# Nanobody mutations at a helix-and-strand surface of a DUF1840 protein

The surface that the nanobody covers on this DUF1840 domain-containing protein from Orrella is built from β-strands, helical segments and loops. Every structure and effect described here is computed, and none has been confirmed by experiment.

Target sequence: MLVTFSSKADMDVMMMEKDARQVLTAAGKITGPEIPERGVFTVEQIDEALHSLQLAIGQESASMDRHPDDQDEDEDDRKPKTKEVVLLAQRASPLMQMMRKSKQANAPVMWETGSGW

Starting nanobody (VHH): QVQLVESGGGLVQAGGSLRLSCAASGAVLRILFMTWFRQAPGKEREFVAAVDLVDDSTTYLPSVKGRFTISRDNAKNTVYLQMSSLKPEDTAVYYCGGEILLRGRGAVAFYYWGQGTQVTVSS

Structure prediction before any mutation:
């Protein structure tokens, strides 16, 4: 199932439901596993949502706060791989950019679950 | 430095086929997620297809399901949209957009957009 984030200040950002659940939870918008079919970050809520996301990103990468700039291109054969692990910063970055542009444009950020039966 | 470039558009008769390409160039470490959108004259932009390159799940606009197939070539950092049984209603500018993990950017990915490629389906 696809979740679409939209704002008049930016082009749409889409992600799968599992990723959207992680991001919306980290942004403080949901507390359970269920994503409301529609929702909004009002202009007044954007700064708090960004702060919550930054805190969650920092907590997830605490063991990696001295992270090298070069991602692990060499570890495809040398280390055990956890291909399913995608960091919150990776998933949330496009939405955070939309939030920043939307705050500057004084526009809300909306989301909608669009499974398209 | 990173660019998404669409190609493969053109003029085709109804019932025909085209394959669109979305190539990511620059300091690309990995594509995480890719979508295709389209915008017809006088209409709002419309979602067409998406692929999650982490788990290979796909989603399609219902009106193109069964006719369009999204696929990828990781070695070329390219995602494709195979369009078959094309209809005049599919006439639009097709855009790709996706979440790209950059080389040397740590745990941060960015969302990039292409410039679009025109698809025209004549009756």
């Amino acid at each position: 199932m696809l979740v679409t984030f939209s704002s008049k200040a930016d082009m749409d950002v889409m992600m799968m439901e599992k990723d959207a659940r992680q991001v919306l939870t980290a942004a403080g918008k949901i507390t359970g596993p269920e994503i409301p079919e529609r929702g909004v970050f009002t202009v007044e809520q954007i700064d708090e949502a960004l702060h919550s996301l930054q805190l969650a990103i920092g907590q997830e990468s605490a063991s990696m706060d001295r992270h090298p700039d070069d991602q692990d291109e060499d570890e495809d054969d040398r280390k055990p791989k956890t291909k399913e692990v995608v960091l919150l910063a990776q998933r949330a970055s496009p939405l955070m950019q939309m939030m920043r542009k939307s705050k500057q444009a004084n526009a809300p950020v909306m989301w909608e679950t669009g499974s398209g039966w | 430095q990173v660019q998404l470039v669409e190609s493969g558009g053109g003029l085709v008769q109804a019932g025909g086929s085209l394959r669109l390409s979305c190539a990511a160039s620059g300091a690309v470490l990995r594509i995480l997620f890719m979508t295709w959108f389209r915008q017809a004259p006088g209409k709002e932009r419309e979602f067409v297809a998406a692929v999650d390159l982490v788990d290979d799940s796909t989603t399609y606009l219902p009106s193109v399901k069964g006719r369009f197939t999204i696929s990828r070539d990781n070695a070329k950092n390219t995602v494709y949209l195979q369009m078959s049984s094309l209809k005049p209603e599919d006439t639009a500018v097709y855009y790709c957009g996706g979440e790209i993990l950059l080389r040397g950017r740590g745990a941060v990915a960015f969302y990039y957009w292409g410039q679009g490629t025109q698809v025209t389906v004549s009756s």

On the target, the strands contribute M1, L2, T4, V13, M14 and M16, the helices K18, D19, L87, A89, Q90, R91, S93 and P94, and the loops M11, D12, G116 and W117. Numbering is sequential along each chain and follows no antibody scheme. All mutations are in the binder, and each trial is compared with the parent sequence, the best design up to that point. The starting nanobody has no reliable pose on the target.

## 1. D52→T + G104→K

These mutations remove a negative charge from CDR2 and add a positive one to CDR3, at positions with no known contacts. By the model's reckoning, the variant is a weaker binder than the parent sequence. It also lacks a reliable pose, so contacts cannot explain the decline, and both mutations are dropped.

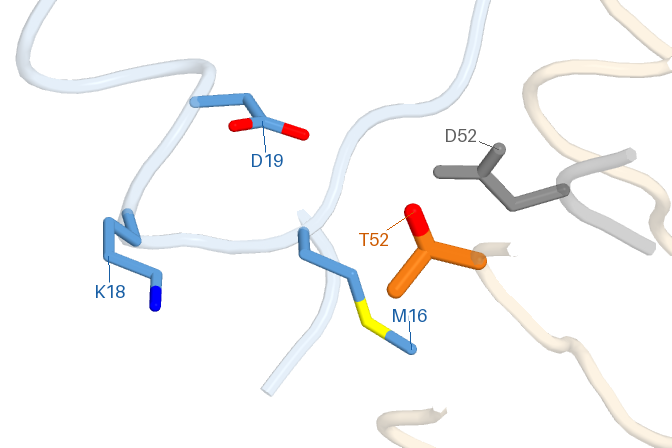
D52→T is shown with target M16, K18 and D19, with the old side chain in gray, the new one in orange and the target's residues in blue. Throughout, dashed lines are the polar contacts of just the one model drawn; the text follows the consensus of the predictions, so the two can differ.

## 2. A109→D

A small CDR3 side chain with no assignable contacts becomes an acidic one. With A109→D, the predicted complex seems more loosely bound. The pose is still unresolved, leaving it open whether charge or size is responsible. Alanine stays.

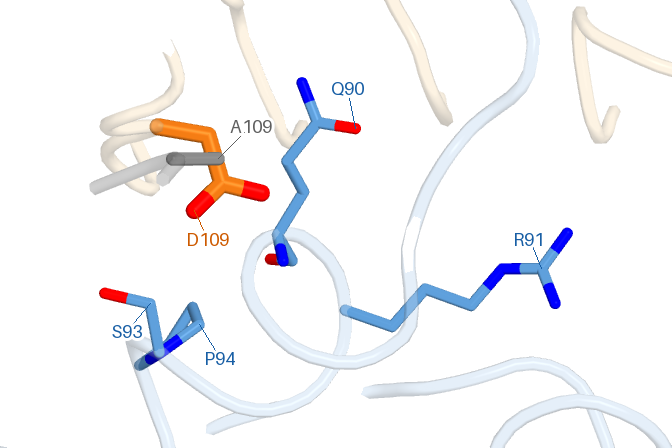
A109→D is shown with target Q90, R91, S93 and P94.

## 3. L29→S

A hydrophobic CDR1 residue, also without defined partners, becomes small and polar. The variant's affinity is estimated to be lower than that of the parent sequence. No dependable pose emerges to suggest why, and leucine is retained.

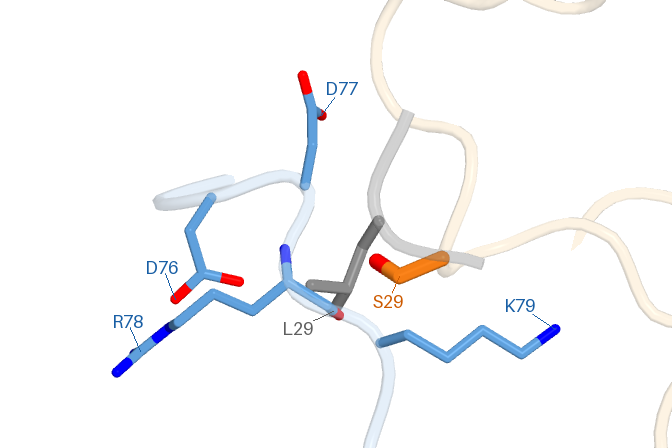
L29→S is shown with target D76, D77, R78 and K79, with the old binder laid onto the new pose.

## 4. L53→T + E99→L + A107→G

One mutation falls in CDR2 and two in CDR3, and none of the original residues has established contacts. Together they push predicted binding upward, and the variant becomes the parent sequence.

The binder now adopts a defined pose. Its L99 packs against target R91 and P94, G107 grazes target Q90, and T53 makes no consistent contact. Leucine plausibly suits the proline ring and the aliphatic stretch of arginine better than glutamate does, although the gain cannot be assigned to any one mutation.

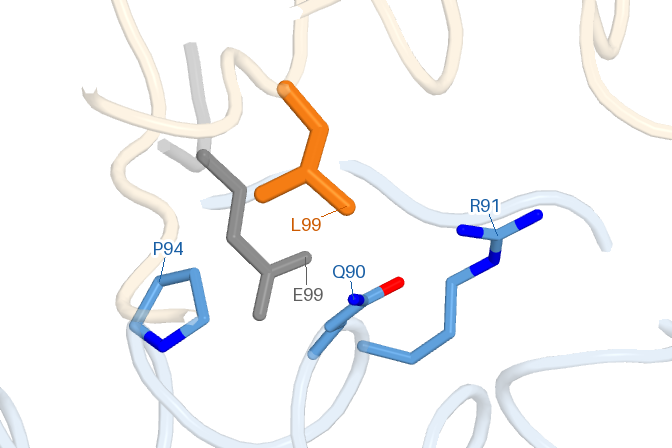
E99→L is shown with target Q90, R91 and P94.

## 5. L32→Y + T35→H + D52→K

In CDR1, L32 lightly touches target Q90 and R91, and T35 packs against target L2. In CDR2, D52 forms salt bridges with target K18 and R91 while lying near the like-charged target D19. In the modelled complex, the variant binds far less favorably than the parent sequence.

The defined pose is lost. Lysine at 52 would face two positive residues that aspartate pairs with, and the larger CDR1 side chains may crowd the interface. These effects are not separated, and all three mutations are discarded.

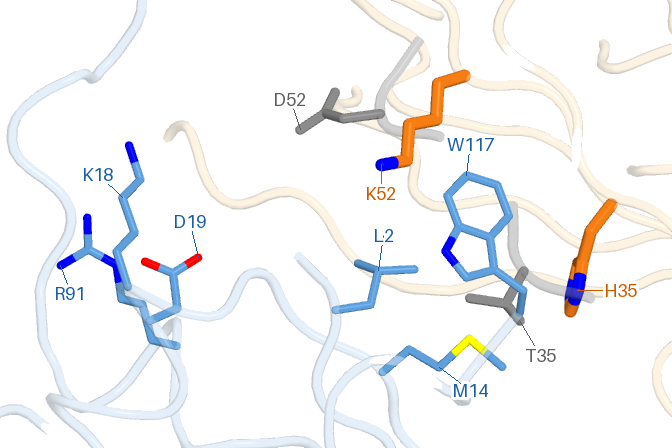
D52→K and T35→H are shown with target L2, M14, K18, D19, R91 and W117.

## 6. D55→W + T59→I

Both positions lie in CDR2, where D55 forms a salt bridge with target K18 and T59 rests against target M16. Predicted affinity shows a steep decline from the parent sequence, which is retained.

The variant cannot be placed reliably. Tryptophan removes a charge partner of target K18 and adds considerable bulk, which is one likely cost. The effect of isoleucine alone is unknown.

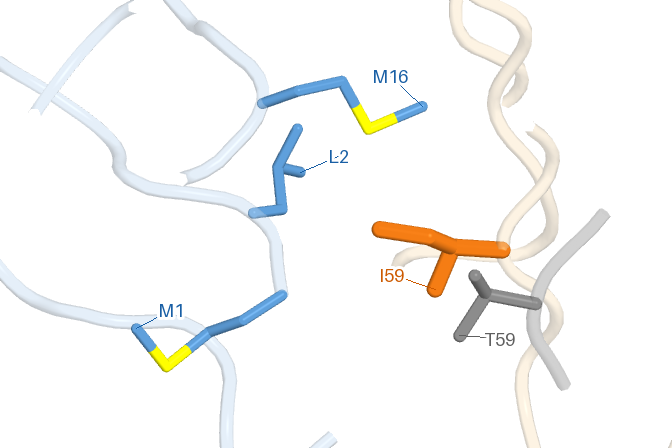
T59→I is shown with target M1, L2 and M16.

## 7. F33→Y + T35→S + A109→V

In CDR1, F33 packs against target L2, M15 and M16, and T35 against target L2. In CDR3, A109 packs against target Q90 and hydrogen-bonds through the backbone to target S93. The model rates the variant a much weaker binder than the parent sequence, and it is set aside.

No dependable pose remains. Tyrosine brings a hydroxyl to a nonpolar patch, serine gives up a methyl group there, and valine adds branching where the loop runs close to the target. Any of these could contribute.

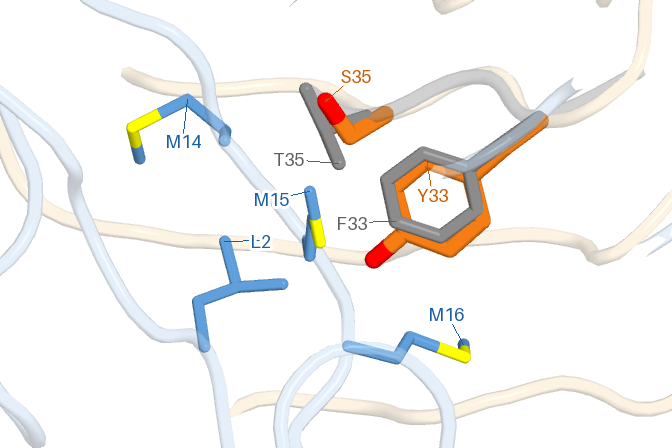
F33→Y and T35→S are shown with target L2, M14, M15 and M16, with the variant laid onto the earlier design's pose.

## 8. V54→T + Y111→F

V54 in CDR2 makes marginal contact with target R91, and Y111 in CDR3 packs against target M14. With both mutations, the predicted complex seems far more tightly bound, and both are carried forward.

T54 packs against target V86, while F111 reaches target V13 and P94 as well as M14. Elsewhere in the binder, D52 packs against target M16, and two framework residues engage target D12: R45 by a salt bridge and W113 by a hydrogen bond to its backbone. Losing the tyrosine hydroxyl may let the ring settle among nonpolar residues and draw the framework closer, though threonine may share the credit.

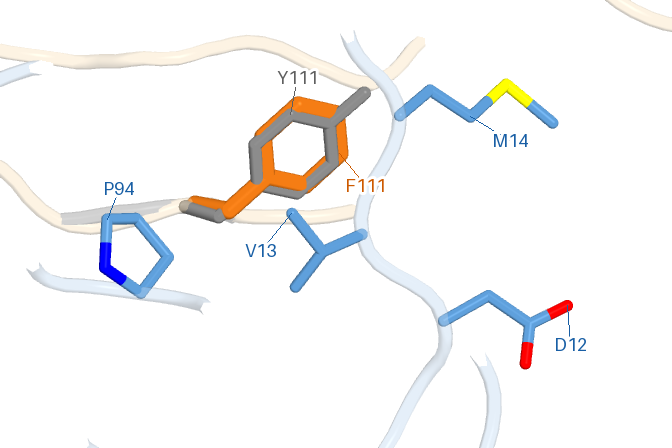
Y111→F is shown with target D12, V13, M14 and P94, with the old binder laid onto the new pose.

## 9. G106→S

G106 lies in CDR3 and has no persistent contact with the target. The variant's estimated affinity is lower than that of the parent sequence. Serine makes no persistent contact either, so the interface does not account for the decline. Glycine is kept.

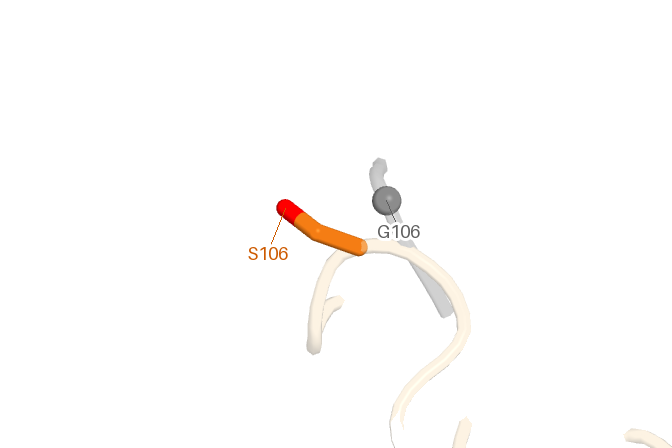
G106→S is shown with no target residue close enough to be drawn.

## 10. R30→L + S57→V

R30 in CDR1 packs against target E84 and forms a salt bridge with it, while S57 in CDR2 skims target M16 and K18. The pair pushes predicted binding sharply downward and is not adopted.

L30 has no stable partner, and V57 only brushes target M16. Binder T35 gains packing against target M14, evidently without compensating. The lost salt bridge is the most visible explanation, but it is not tested separately.

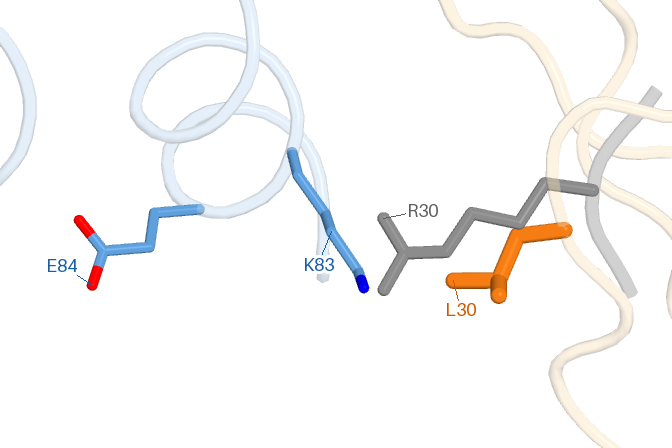
R30→L is shown with target K83 and E84.

## 11. F33→Y + S57→A + F111→W

F33 in CDR1 packs against target L2, M14 and M16, and F111 in CDR3 against target V13, M14 and P94. S57 in CDR2 lightly touches target M16 and K18. In the computed complex, the variant binds much less favorably than the parent sequence, which stands.

The pose is no longer defined. Both phenylalanines give way to larger, more polar rings, which the nonpolar patch may not accommodate. F33→Y has now accompanied two large losses, though never as the only mutation.

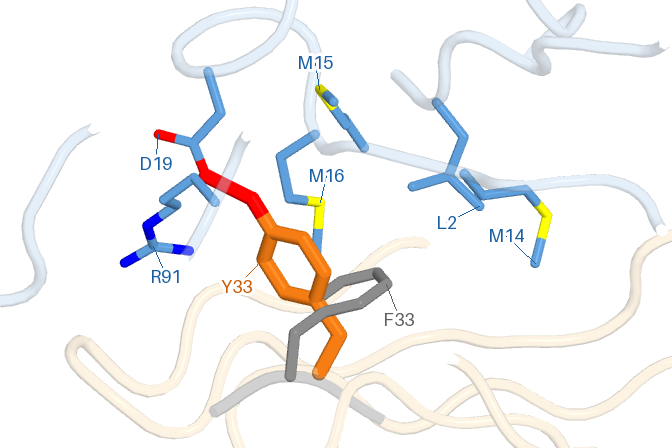
F33→Y is shown with target L2, M14, M15, M16, D19 and R91.

## 12. L101→I + G106→S + A109→G

All three positions are in CDR3. L101 and A109 pack against target Q90, A109 also has a backbone hydrogen bond to target S93, and G106 has no regular partner. Predicted affinity shows an improvement over the parent sequence, and all three mutations are carried forward.

I101 still packs against target Q90, and S106 gains a backbone hydrogen bond to it. G109 keeps the bond to target S93 but gives up its packing, and binder F110 loses its packing against target Q97. Since G106→S alone is unfavorable in trial 9, serine either depends on its new neighbors or is outweighed by them.

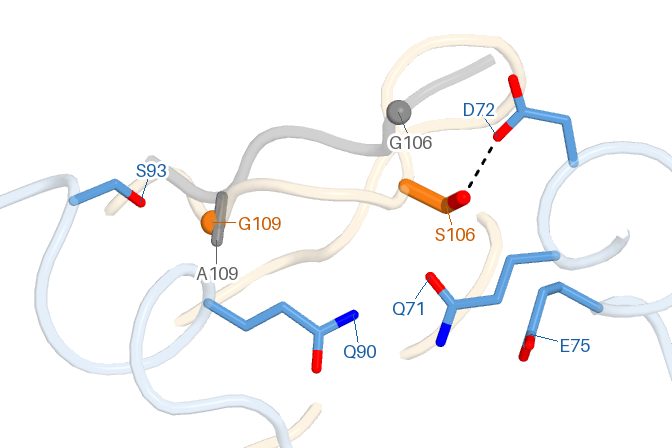
A109→G and G106→S are shown with target Q71, D72, E75, Q90 and S93.

## 13. V51→T + T54→R + G109→D

In CDR2, V51 grazes target M16 and T54 packs against target V86. In CDR3, G109 makes its backbone hydrogen bond to target S93. By the model's reckoning, the variant is a far weaker binder than the parent sequence, and it is discarded.

It has no reliable pose. Arginine at 54 may be repelled by target R91, and aspartate at 109 is also unfavorable in trial 2. The individual contributions remain unresolved.

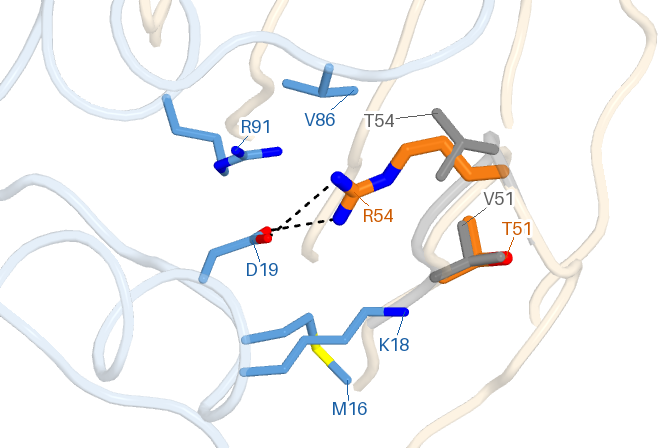
T54→R and V51→T are shown with target M16, K18, D19, V86 and R91.

## 14. G109→A

This mutation restores a methyl group to the CDR3 residue whose backbone bonds to target S93. With G109→A, the modelled complex seems much more loosely bound, so glycine stays.

A109 keeps that bond and packs against target Q90 again, while the backbone hydrogen bond to Q90 shifts from binder S106 to G107. Extra contact therefore does not ensure a better prediction. The loop probably needs the close approach or backbone freedom that glycine allows, consistent with the losses in variants carrying aspartate or valine here. This single reversal supports a real role for glycine in trial 12.

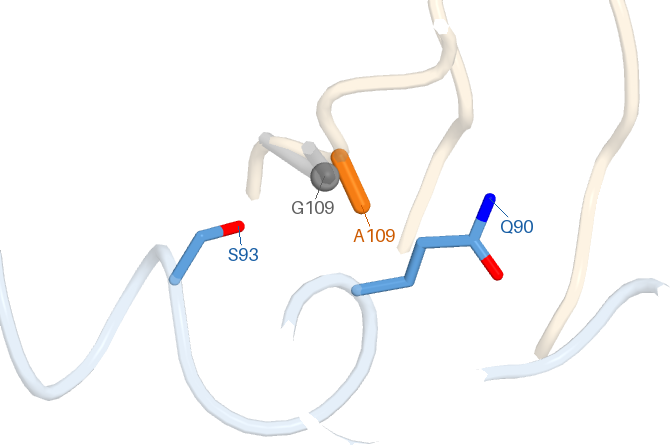
G109→A is shown with target Q90 and S93.

## 15. L99→Y

L99 in CDR3 packs against target R91 and P94. The tyrosine variant's affinity is estimated to be far lower than that of the parent sequence, and leucine is retained.

The defined pose disappears. A long, rigid phenol is probably too large for this spot. As the original glutamate also comes without a defined pose, the position appears to suit a medium-sized nonpolar side chain.

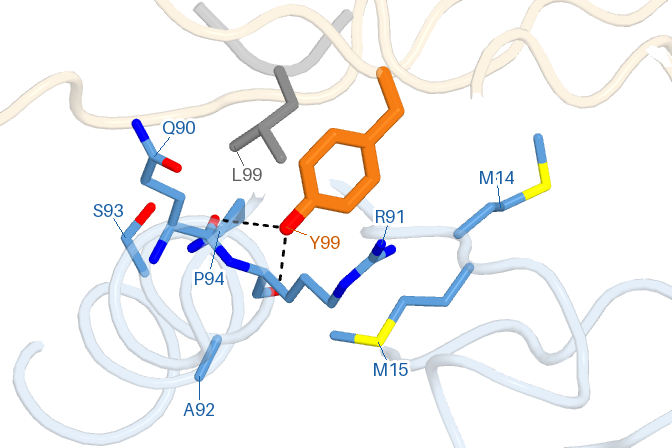
L99→Y is shown with target M14, M15, Q90, R91, A92, S93 and P94.

## 16. F110→Y

F110 in CDR3 makes only glancing contact with target P94. F110→Y pushes predicted binding upward, and the mutation is kept.

Y110 touches target P94 just as lightly, so its own contacts do not explain the gain. Elsewhere, binder L32 trades packing against target V86 for target L87 and Q90, and binder T54 gains a hydrogen bond to target R91. The benefit may come indirectly from a small shift in how the binder sits.

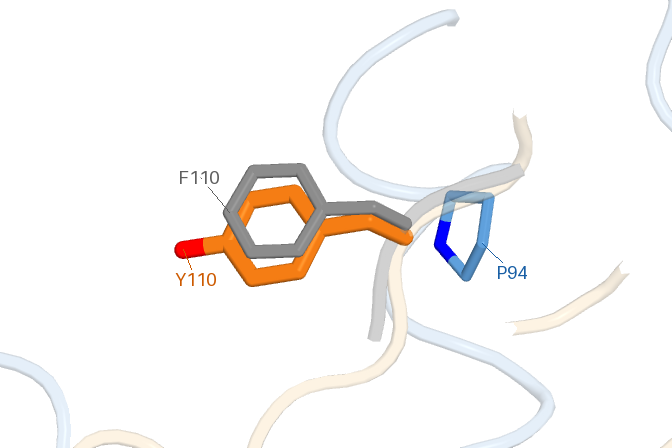
F110→Y is shown with target P94.

## Best design

The trial 16 variant is the best overall, with a confidently modelled interface and far stronger predicted binding than the starting nanobody. It carries L53→T + V54→T + E99→L + L101→I + G106→S + A107→G + A109→G + F110→Y + Y111→F.

Final sequence: QVQLVESGGGLVQAGGSLRLSCAASGAVLRILFMTWFRQAPGKEREFVAAVDTTDDSTTYLPSVKGRFTISRDNAKNTVYLQMSSLKPEDTAVYYCGGLIILRGRSGVGYFYWGQGTQVTVSS

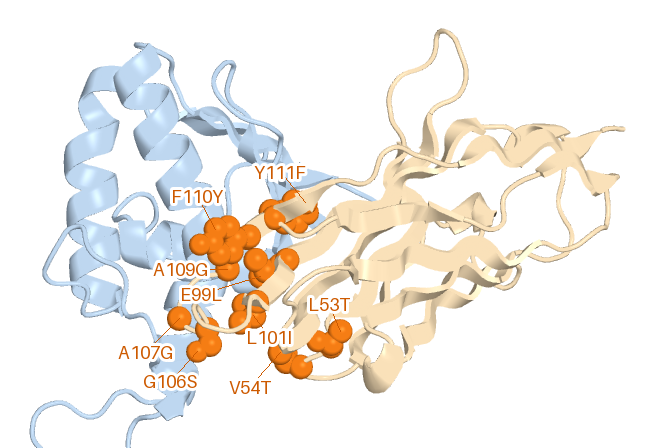
The whole final complex is shown with the target in pale blue, the binder in pale orange and the side chains that differ from the start as orange spheres.

## What the predictions favor for this target

The predictions favor nonpolar cover over the target's strands. Binder F33 packs against target L2, M14 and M16, binder F111 against target V13, M14 and P94, and binder T59 against target M16. Framework residues F37, F47 and W113, themselves never varied, extend this cover to target M11 and W117.

Around that patch, the favored design pairs opposite charges: binder D52 with target K18 and R91, binder D55 with target K18, and binder R45 with target D12. Binder T54 adds a hydrogen bond to target R91.

Along target L87 to P94, the model prefers aliphatic side chains at binder positions 32, 99 and 101, together with a close-fitting CDR3 backbone. In the final complex, binder S106 and G109 both form backbone hydrogen bonds with target Q90. Single mutations give the clearest support to L99, G109 and Y110.

The clearest things to avoid in the binder are a side chain at 109 and a bulky ring at 99. Evidence from combined mutations also argues against larger or more polar rings at 33 and 111, positive charge at 52 or 54, and removal of the charges at 30, 52 or 55.